Tuning a nanobody against a NUDIX domain-containing protein

The target, a NUDIX domain-containing protein or possibly one domain of it: MENNIEVKSSGIAVVLLQKSETGCKVLLLKRNSEVLRGAWCYIGGSIEQGEKAWQAALREIHEETGLEDVVLYTSNKFDQFYSPAENYIYLAPVFVGYVDEKHEVILNEEHSNFKWFSFEEAIETASLPGNDDVLRFIEKHFVQKDPSEYLLIGSKIHQFTNLERT

The starting binder, a 120-residue nanobody: EVQLVESGGGLVQPGGSLRLSCTTSTSLSIFKAVGWYRQAPGKQRELVASINTASIKFYADSMKGRFTISRDNARNTVFLEMNNLTTEDTAVYYCNARLRTGLYGSEHYWGQGTQVTVSS

Predicted structure:
Amino acid sequence: MENNIEVKSSGIAVVLLQKSETGCKVLLLKRNSEVLRGAWCYIGGSIEQGEKAWQAALREIHEETGLEDVVLYTSNKFDQFYSPAENYIYLAPVFVGYVDEKHEVILNEEHSNFKWFSFEEAIETASLPGNDDVLRFIEKHFVQKDPSEYLLIGSKIHQFTNLERT
Amino acid sequence: EVQLVESGGGLVQPGGSLRLSCTTSTSLSIFKAVGWYRQAPGKQRELVASINTASIKFYADSMKGRFTISRDNARNTVFLEMNNLTTEDTAVYYCNARLRTGLYGSEHYWGQGTQVTVSS
Repeated sequence: MENNIEVKSSGIAVVLLQKSETGCKVLLLKRNSEVLRGAWCYIGGSIEQGEKAWQAALREIHEETGLEDVVLYTSNKFDQFYSPAENYIYLAPVFVGYVDEKHEVILNEEHSNFKWFSFEEAIETASLPGNDDVLRFIEKHFVQKDPSEYLLIGSKIHQFTNLERT
Repeated sequence: EVQLVESGGGLVQPGGSLRLSCTTSTSLSIFKAVGWYRQAPGKQRELVASINTASIKFYADSMKGRFTISRDNARNTVFLEMNNLTTEDTAVYYCNARLRTGLYGSEHYWGQGTQVTVSS
């Protein structure tokens, strides 16, 4: 066997944004599971059999918040860490979703609380090291600027470009 | 040990209906989601529907409006009501329970499967 570090990439993350005339808020959820109980995190979950990563993102948004009809982008940003216990690198693509203010978040038992934070508050509150870098990237490219249309999930330009590169 | 037992499969004519049941050996509340996958001959296993602890339901696009998932926590049972069946719904249907592991992981528990056959 090789003297290298395994890379695992079987999950996704989603940062949900709620834009208004007064600013932009980002959703964090407070974990209620054995791992990292009480940590404030954005959405994350596993890619399941038969799913593309963006399909898993939409399913996880729905399962963890009840929200549907989310406008979704890939961000070209990755949530990543090294596991010293199991000696692997984990990479999860981060998706960005825009949601309407009038839709209500419905938590399941995986989370004990939620809040729409300002980006400044979210960067300070996000419990995992590295989440702050992800949030700063998303603020720059999806809040301070209009997101690139090439990143929109389901865009004809995005789909056409992906086919040419494969 | 987690065990899932399906029932309710069988033969039905096109346009007909079936109700599948899945009973778990543990409380449904320990799972992130419980639901149904199916596998037709020569095809990959695909998600049909799932339901989480808050009774939020997810359906694959092709099943939307025809299939209904529900749960009975007191009986540790999840149901799939399948209506307006066509021959393309012929498959083995598997109950699946998902348990979250860590930030990004999941563990799956599977039933033995129940055959659904739609033919005239």

The site combined a glutamate-rich patch of the target (E48, E60, E63, E64, E110), a largely nonpolar pocket around I12, F81 and Y90, and a helix face bearing R59 and H62. All three nanobody binding loops, CDR1 to CDR3, made contact. Numbering is sequential along each chain and follows no antibody scheme.

Every structure and every verdict on binding here was computed, not measured. Each trial changed the parent sequence, meaning the best design so far, and was compared with it.

Trial 1 made S50N in CDR2, where the serine only grazed target E63. The change was predicted to be neutral. Asparagine grazed the same glutamate, suggesting that a slightly larger polar group fitted but added nothing.

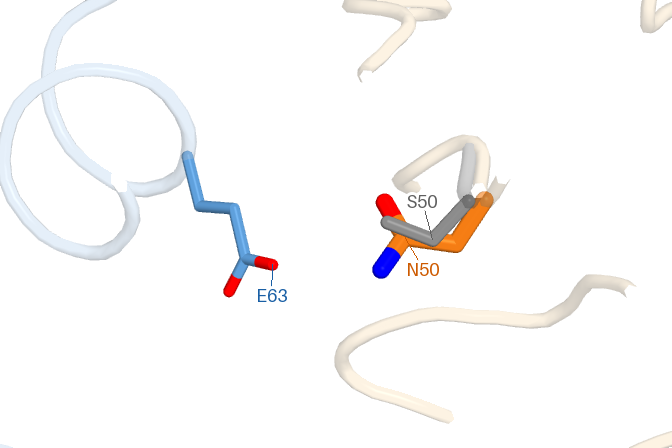
S50N beside target E63, with the old side chain in gray, the new one in orange and the target in blue. In every panel, a dashed line is a polar contact in that particular model; a bond that most other predictions lack is treated as absent in the text.

Trial 2 tried A33H in CDR1, at an alanine that also lay at the edge of target E63. This was predicted to be strongly deleterious. The model found no reliable placement for the nanobody, so new contacts could not be assigned. The ring may have been too large for a space that had held a methyl group.

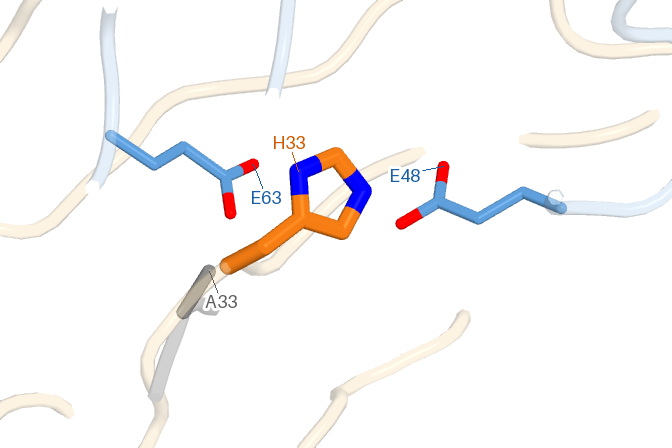
A33H with target E48 and E63.

Trial 3 combined T53S/R98Q/R100H. In CDR2, T53 rested on target E109 and hydrogen-bonded to its backbone. In CDR3, R98 formed salt bridges with target E48 and E63, while R100 bridged target E64 and E110 and hydrogen-bonded to the G44 backbone. By the model, the variant was far less likely to bind. Its contacts were uncertain. Removing two positive charges from an acidic patch was a plausible cause, though the three changes were not separated.

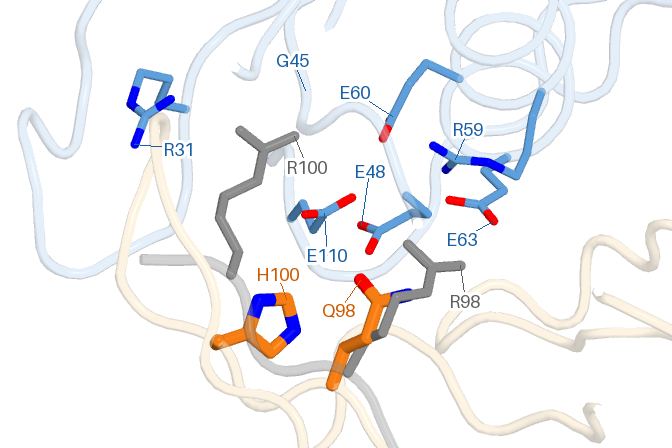
R100H and R98Q, overlaid on the parent's pose, near target E48, E60, E63 and E110.

Trial 4 made R98Y/G102N/S106F, all in CDR3. R98 paired with target E48 and E63, the G102 backbone hydrogen-bonded to target R31, and S106 hydrogen-bonded to target S46 and E48. The set was predicted to destabilize the complex greatly, and no clear binding mode emerged. Lost charge, lost hydrogen bonds and added bulk could each have contributed.

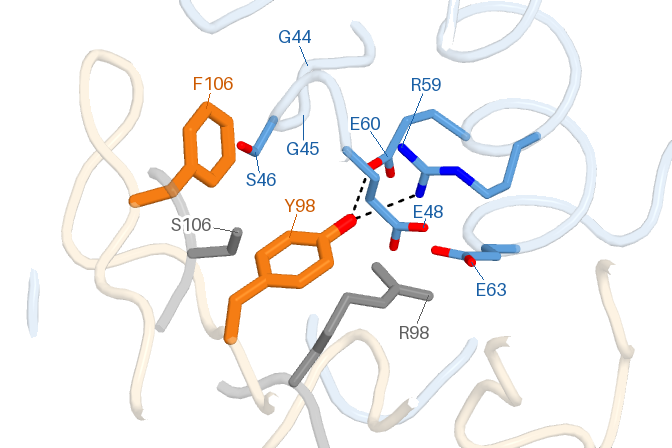
R98Y and S106F near target S46, E48, R59 and E63.

Trial 5 tested Y104R. This CDR3 tyrosine nestled among target G11, I12, G44, F81, Y90 and A92, and hydrogen-bonded to target D79. The change was predicted to be deleterious, and the arginine's position remained unresolved. Arginine could in principle pair with the aspartate, but it probably filled the nonpolar pocket less well than an aromatic ring.

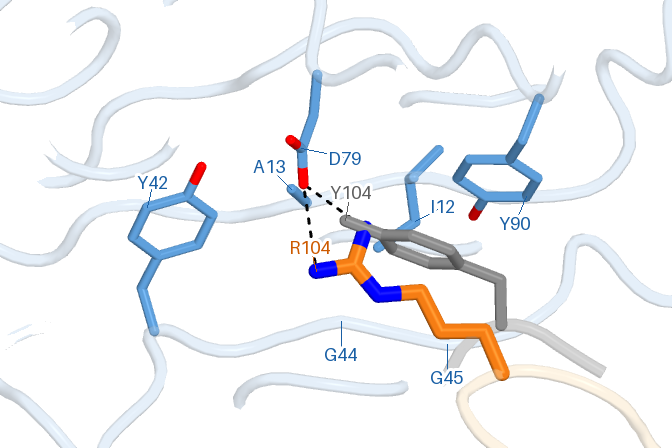
Y104R among target I12, G44, D79 and Y90.

Trial 6 made R100V alone, replacing the arginine that engaged target E64, E110 and the G44 backbone. Binding became far less likely, by the model, with no dependable geometry to inspect. Valine is short and uncharged and can supply neither the salt bridges nor the side-chain hydrogen bond, which likely explained the drop.

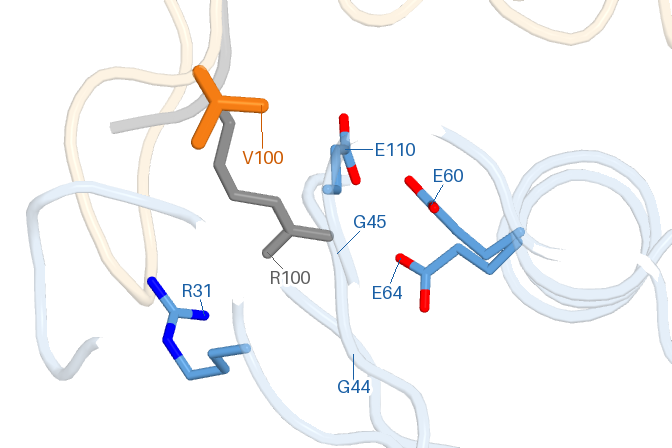
R100V with target R31, G44, E64 and E110.

Trial 7 paired Y104F/G105F, changing the pocket tyrosine and the next CDR3 residue, a glycine that brushed target S46. Together they were predicted to be strongly deleterious. The model could not settle on an interface. Losing the hydroxyl that could bond to target D79 may have mattered, as may placing a ring where the loop had a flexible glycine.

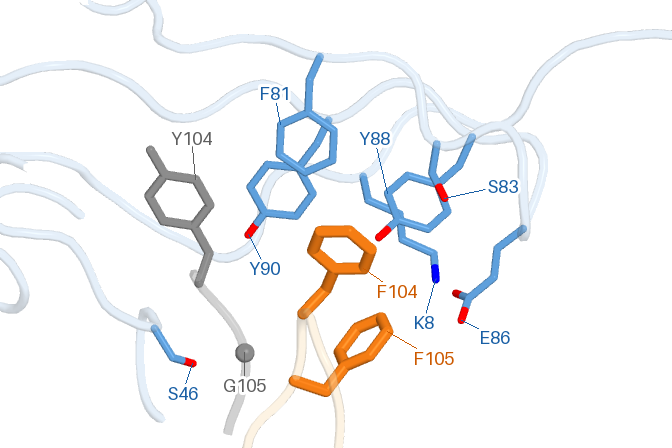
Y104F and G105F, overlaid on the parent's pose, near target S46, F81, Y88 and Y90.

Trial 8 introduced K32D/R98L/Y104N. K32 in CDR1 formed salt bridges with target E60, E64 and E110, binder R98 bridged target E48 and E63, and binder Y104 occupied the pocket. The prediction was a severely destabilized complex, with no trustworthy contacts. An acid facing acids, a missing positive charge and an underfilled pocket were all possible causes.

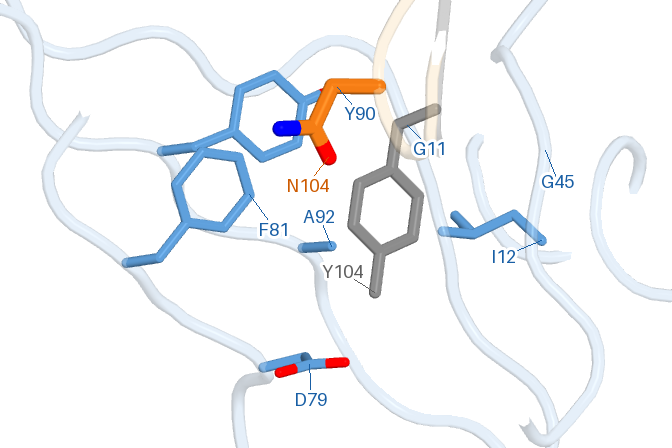
Y104N, overlaid on the parent's pose, among target I12, D79, F81 and Y90.

Trial 9 tried G102Y, at the CDR3 glycine whose backbone hydrogen-bonded to target R31. The model rated this variant far less likely to bind and left its docking uncertain. Tyrosine has the same backbone bonding groups, so crowding or an altered loop shape seemed the likelier problem.

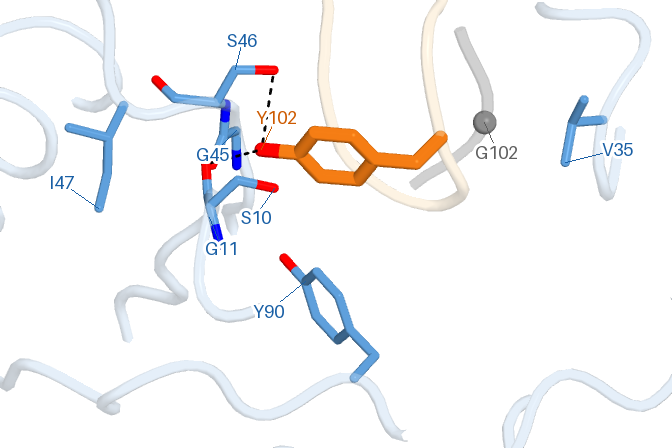
G102Y near target S10, V35, S46 and Y90.

Trial 10 made R100K, again at the arginine held by target E64, E110 and G44. This swap was predicted to be neutral, and the parent sequence was retained. Lysine kept both salt bridges and the backbone hydrogen bond, and likewise sat near the positive target R31. Set beside the valine result, this suggested that the position needed a long, positive side chain, and that either kind would do.

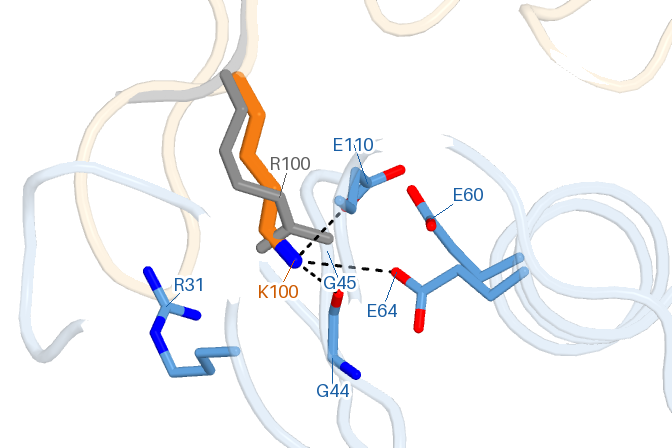
R100K with target R31, G44, E64 and E110.

Trial 11 tested S50L, returning to the CDR2 serine that grazed target E63. Leucine was predicted to destabilize the complex, and its contacts could not be established. Since asparagine had been tolerated at a similar size, a greasy side chain beside a carboxylate was the more probable difficulty.

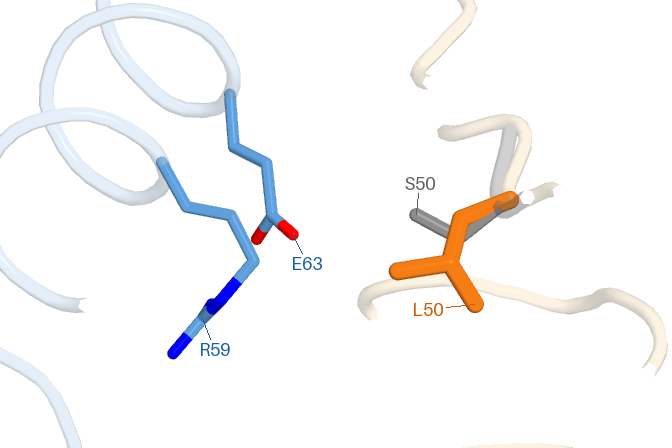
S50L beside target R59 and E63.

Trial 12 made I56L/F58E in CDR2. I56 lay against target H62, G66 and I106, and binder F58 leaned on target R59. The pair was predicted to be beneficial and became the parent sequence. The leucine only skimmed target H62, E63 and G66, while the glutamate pressed against target H62 and hydrogen-bonded to it. That bond may have outweighed both the looser packing and the nearby negative charge of target E63, although neither change was tested alone.

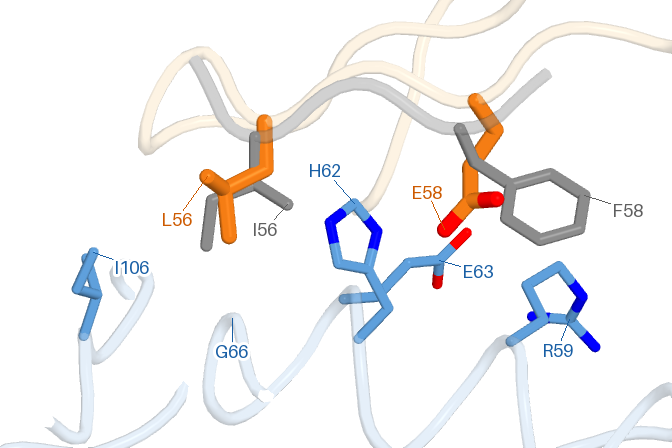
I56L and F58E with target R59, H62, E63, G66 and I106.

Trial 13 applied L56I/G105E/E107V. Binder L56 lightly touched target H62, E63 and G66. In CDR3, G105 brushed target S46 and E107 had no consistent target partner. The combination was predicted to stabilize the complex and was carried forward. The restored isoleucine sat more snugly on those three target residues, binder E105 just reached target Y90, and binder V107 still lacked a lasting contact.

Elsewhere, binder E58 gained packing with target E63 and binder L103 with target R31, while binder S106 lost its hydrogen bond to target E48. Closer packing may have explained the gain, but no single change could be credited.

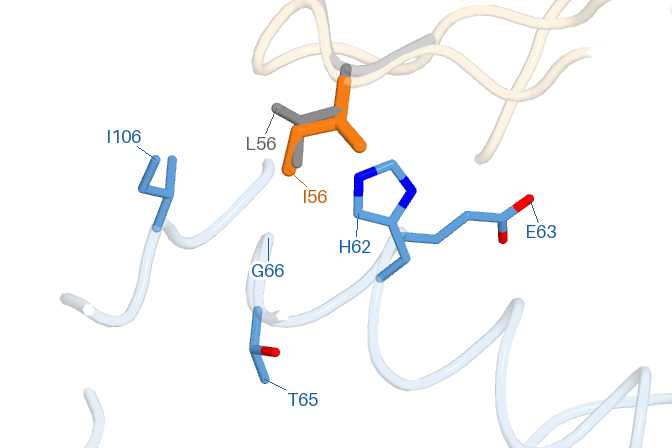
L56I with target H62, E63, T65, G66 and I106.

Trial 14 made H108N, at a CDR3 histidine that hydrogen-bonded to target E48. The variant was more likely to bind, by the model, and became the parent sequence. Asparagine hydrogen-bonded to the same glutamate, so the contacts did not explain the improvement.

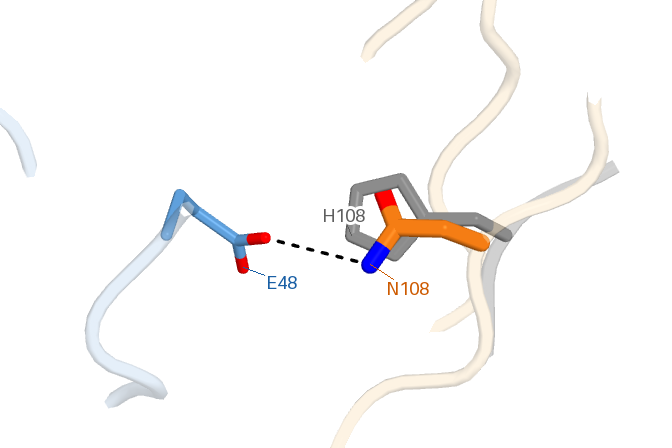
H108N beside target E48.

Trial 15 combined K57R/L103M. K57 in CDR2 made glancing contact with target H62, and L103 in CDR3 rested on target R31, L36 and L128. The predicted effect was neutral, and neither change was kept. Arginine remained peripheral. Methionine instead lay against target C41, Y42 and G44, and its backbone hydrogen-bonded to that of target G45, apparently trading one set of contacts for another of similar worth.

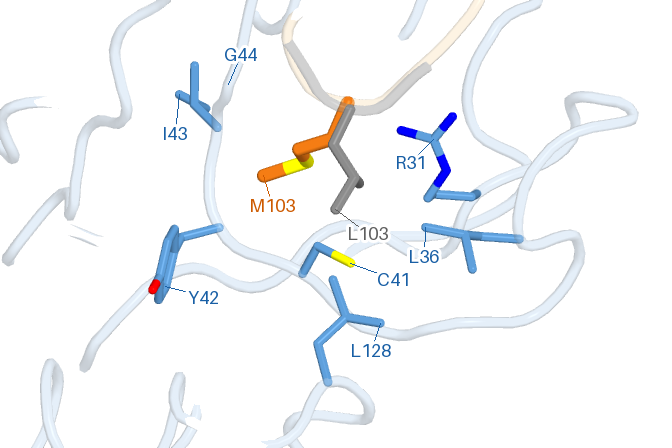
L103M among target R31, L36, C41, Y42, G44 and L128.

The best design came from trial 14 and carried F58E/G105E/E107V/H108N: EVQLVESGGGLVQPGGSLRLSCTTSTSLSIFKAVGWYRQAPGKQRELVASINTASIKEYADSMKGRFTISRDNARNTVFLEMNNLTTEDTAVYYCNARLRTGLYESVNYWGQGTQVTVSS

By the model, it was far more likely to bind than the starting nanobody, although confidence in its predicted interface was only moderate.

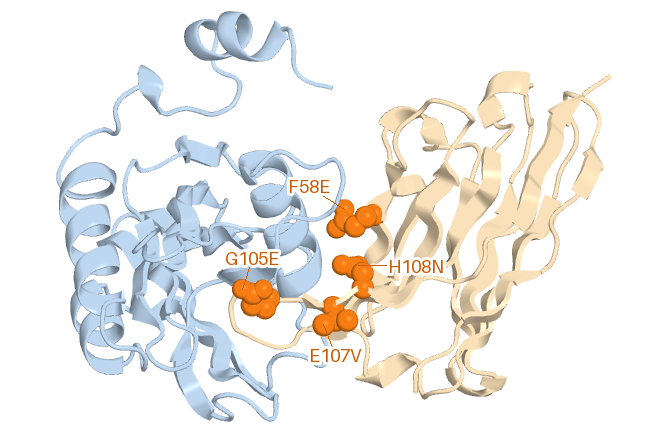
The final complex, with the target in pale blue, the binder in pale orange and the F58E/G105E/E107V/H108N side chains as orange spheres.

For this target, the predictions favored a binder that met the glutamate patch with long, positive side chains at positions 32, 98 and 100. The evidence was cleanest at 100, where lysine matched arginine and valine fell far short; 32 and 98 were changed only in combinations. They also favored tyrosine at binder 104, filling the pocket and bonding to target D79, with a nonpolar neighbor such as leucine or methionine at 103.

Around that core, the preferred binder had I56 and E58 against target H62, and small polar residues at 106 and 108 bonding to target S46 and E48. Binder N52 and T53 kept their hydrogen bonds to the target backbone, while the separate value of binder E105 and V107 remained unknown. The predictions argued against stripping positive charge from the core, putting arginine in the pocket, placing leucine at binder 50, or introducing rings at the small binder positions 33 and 102.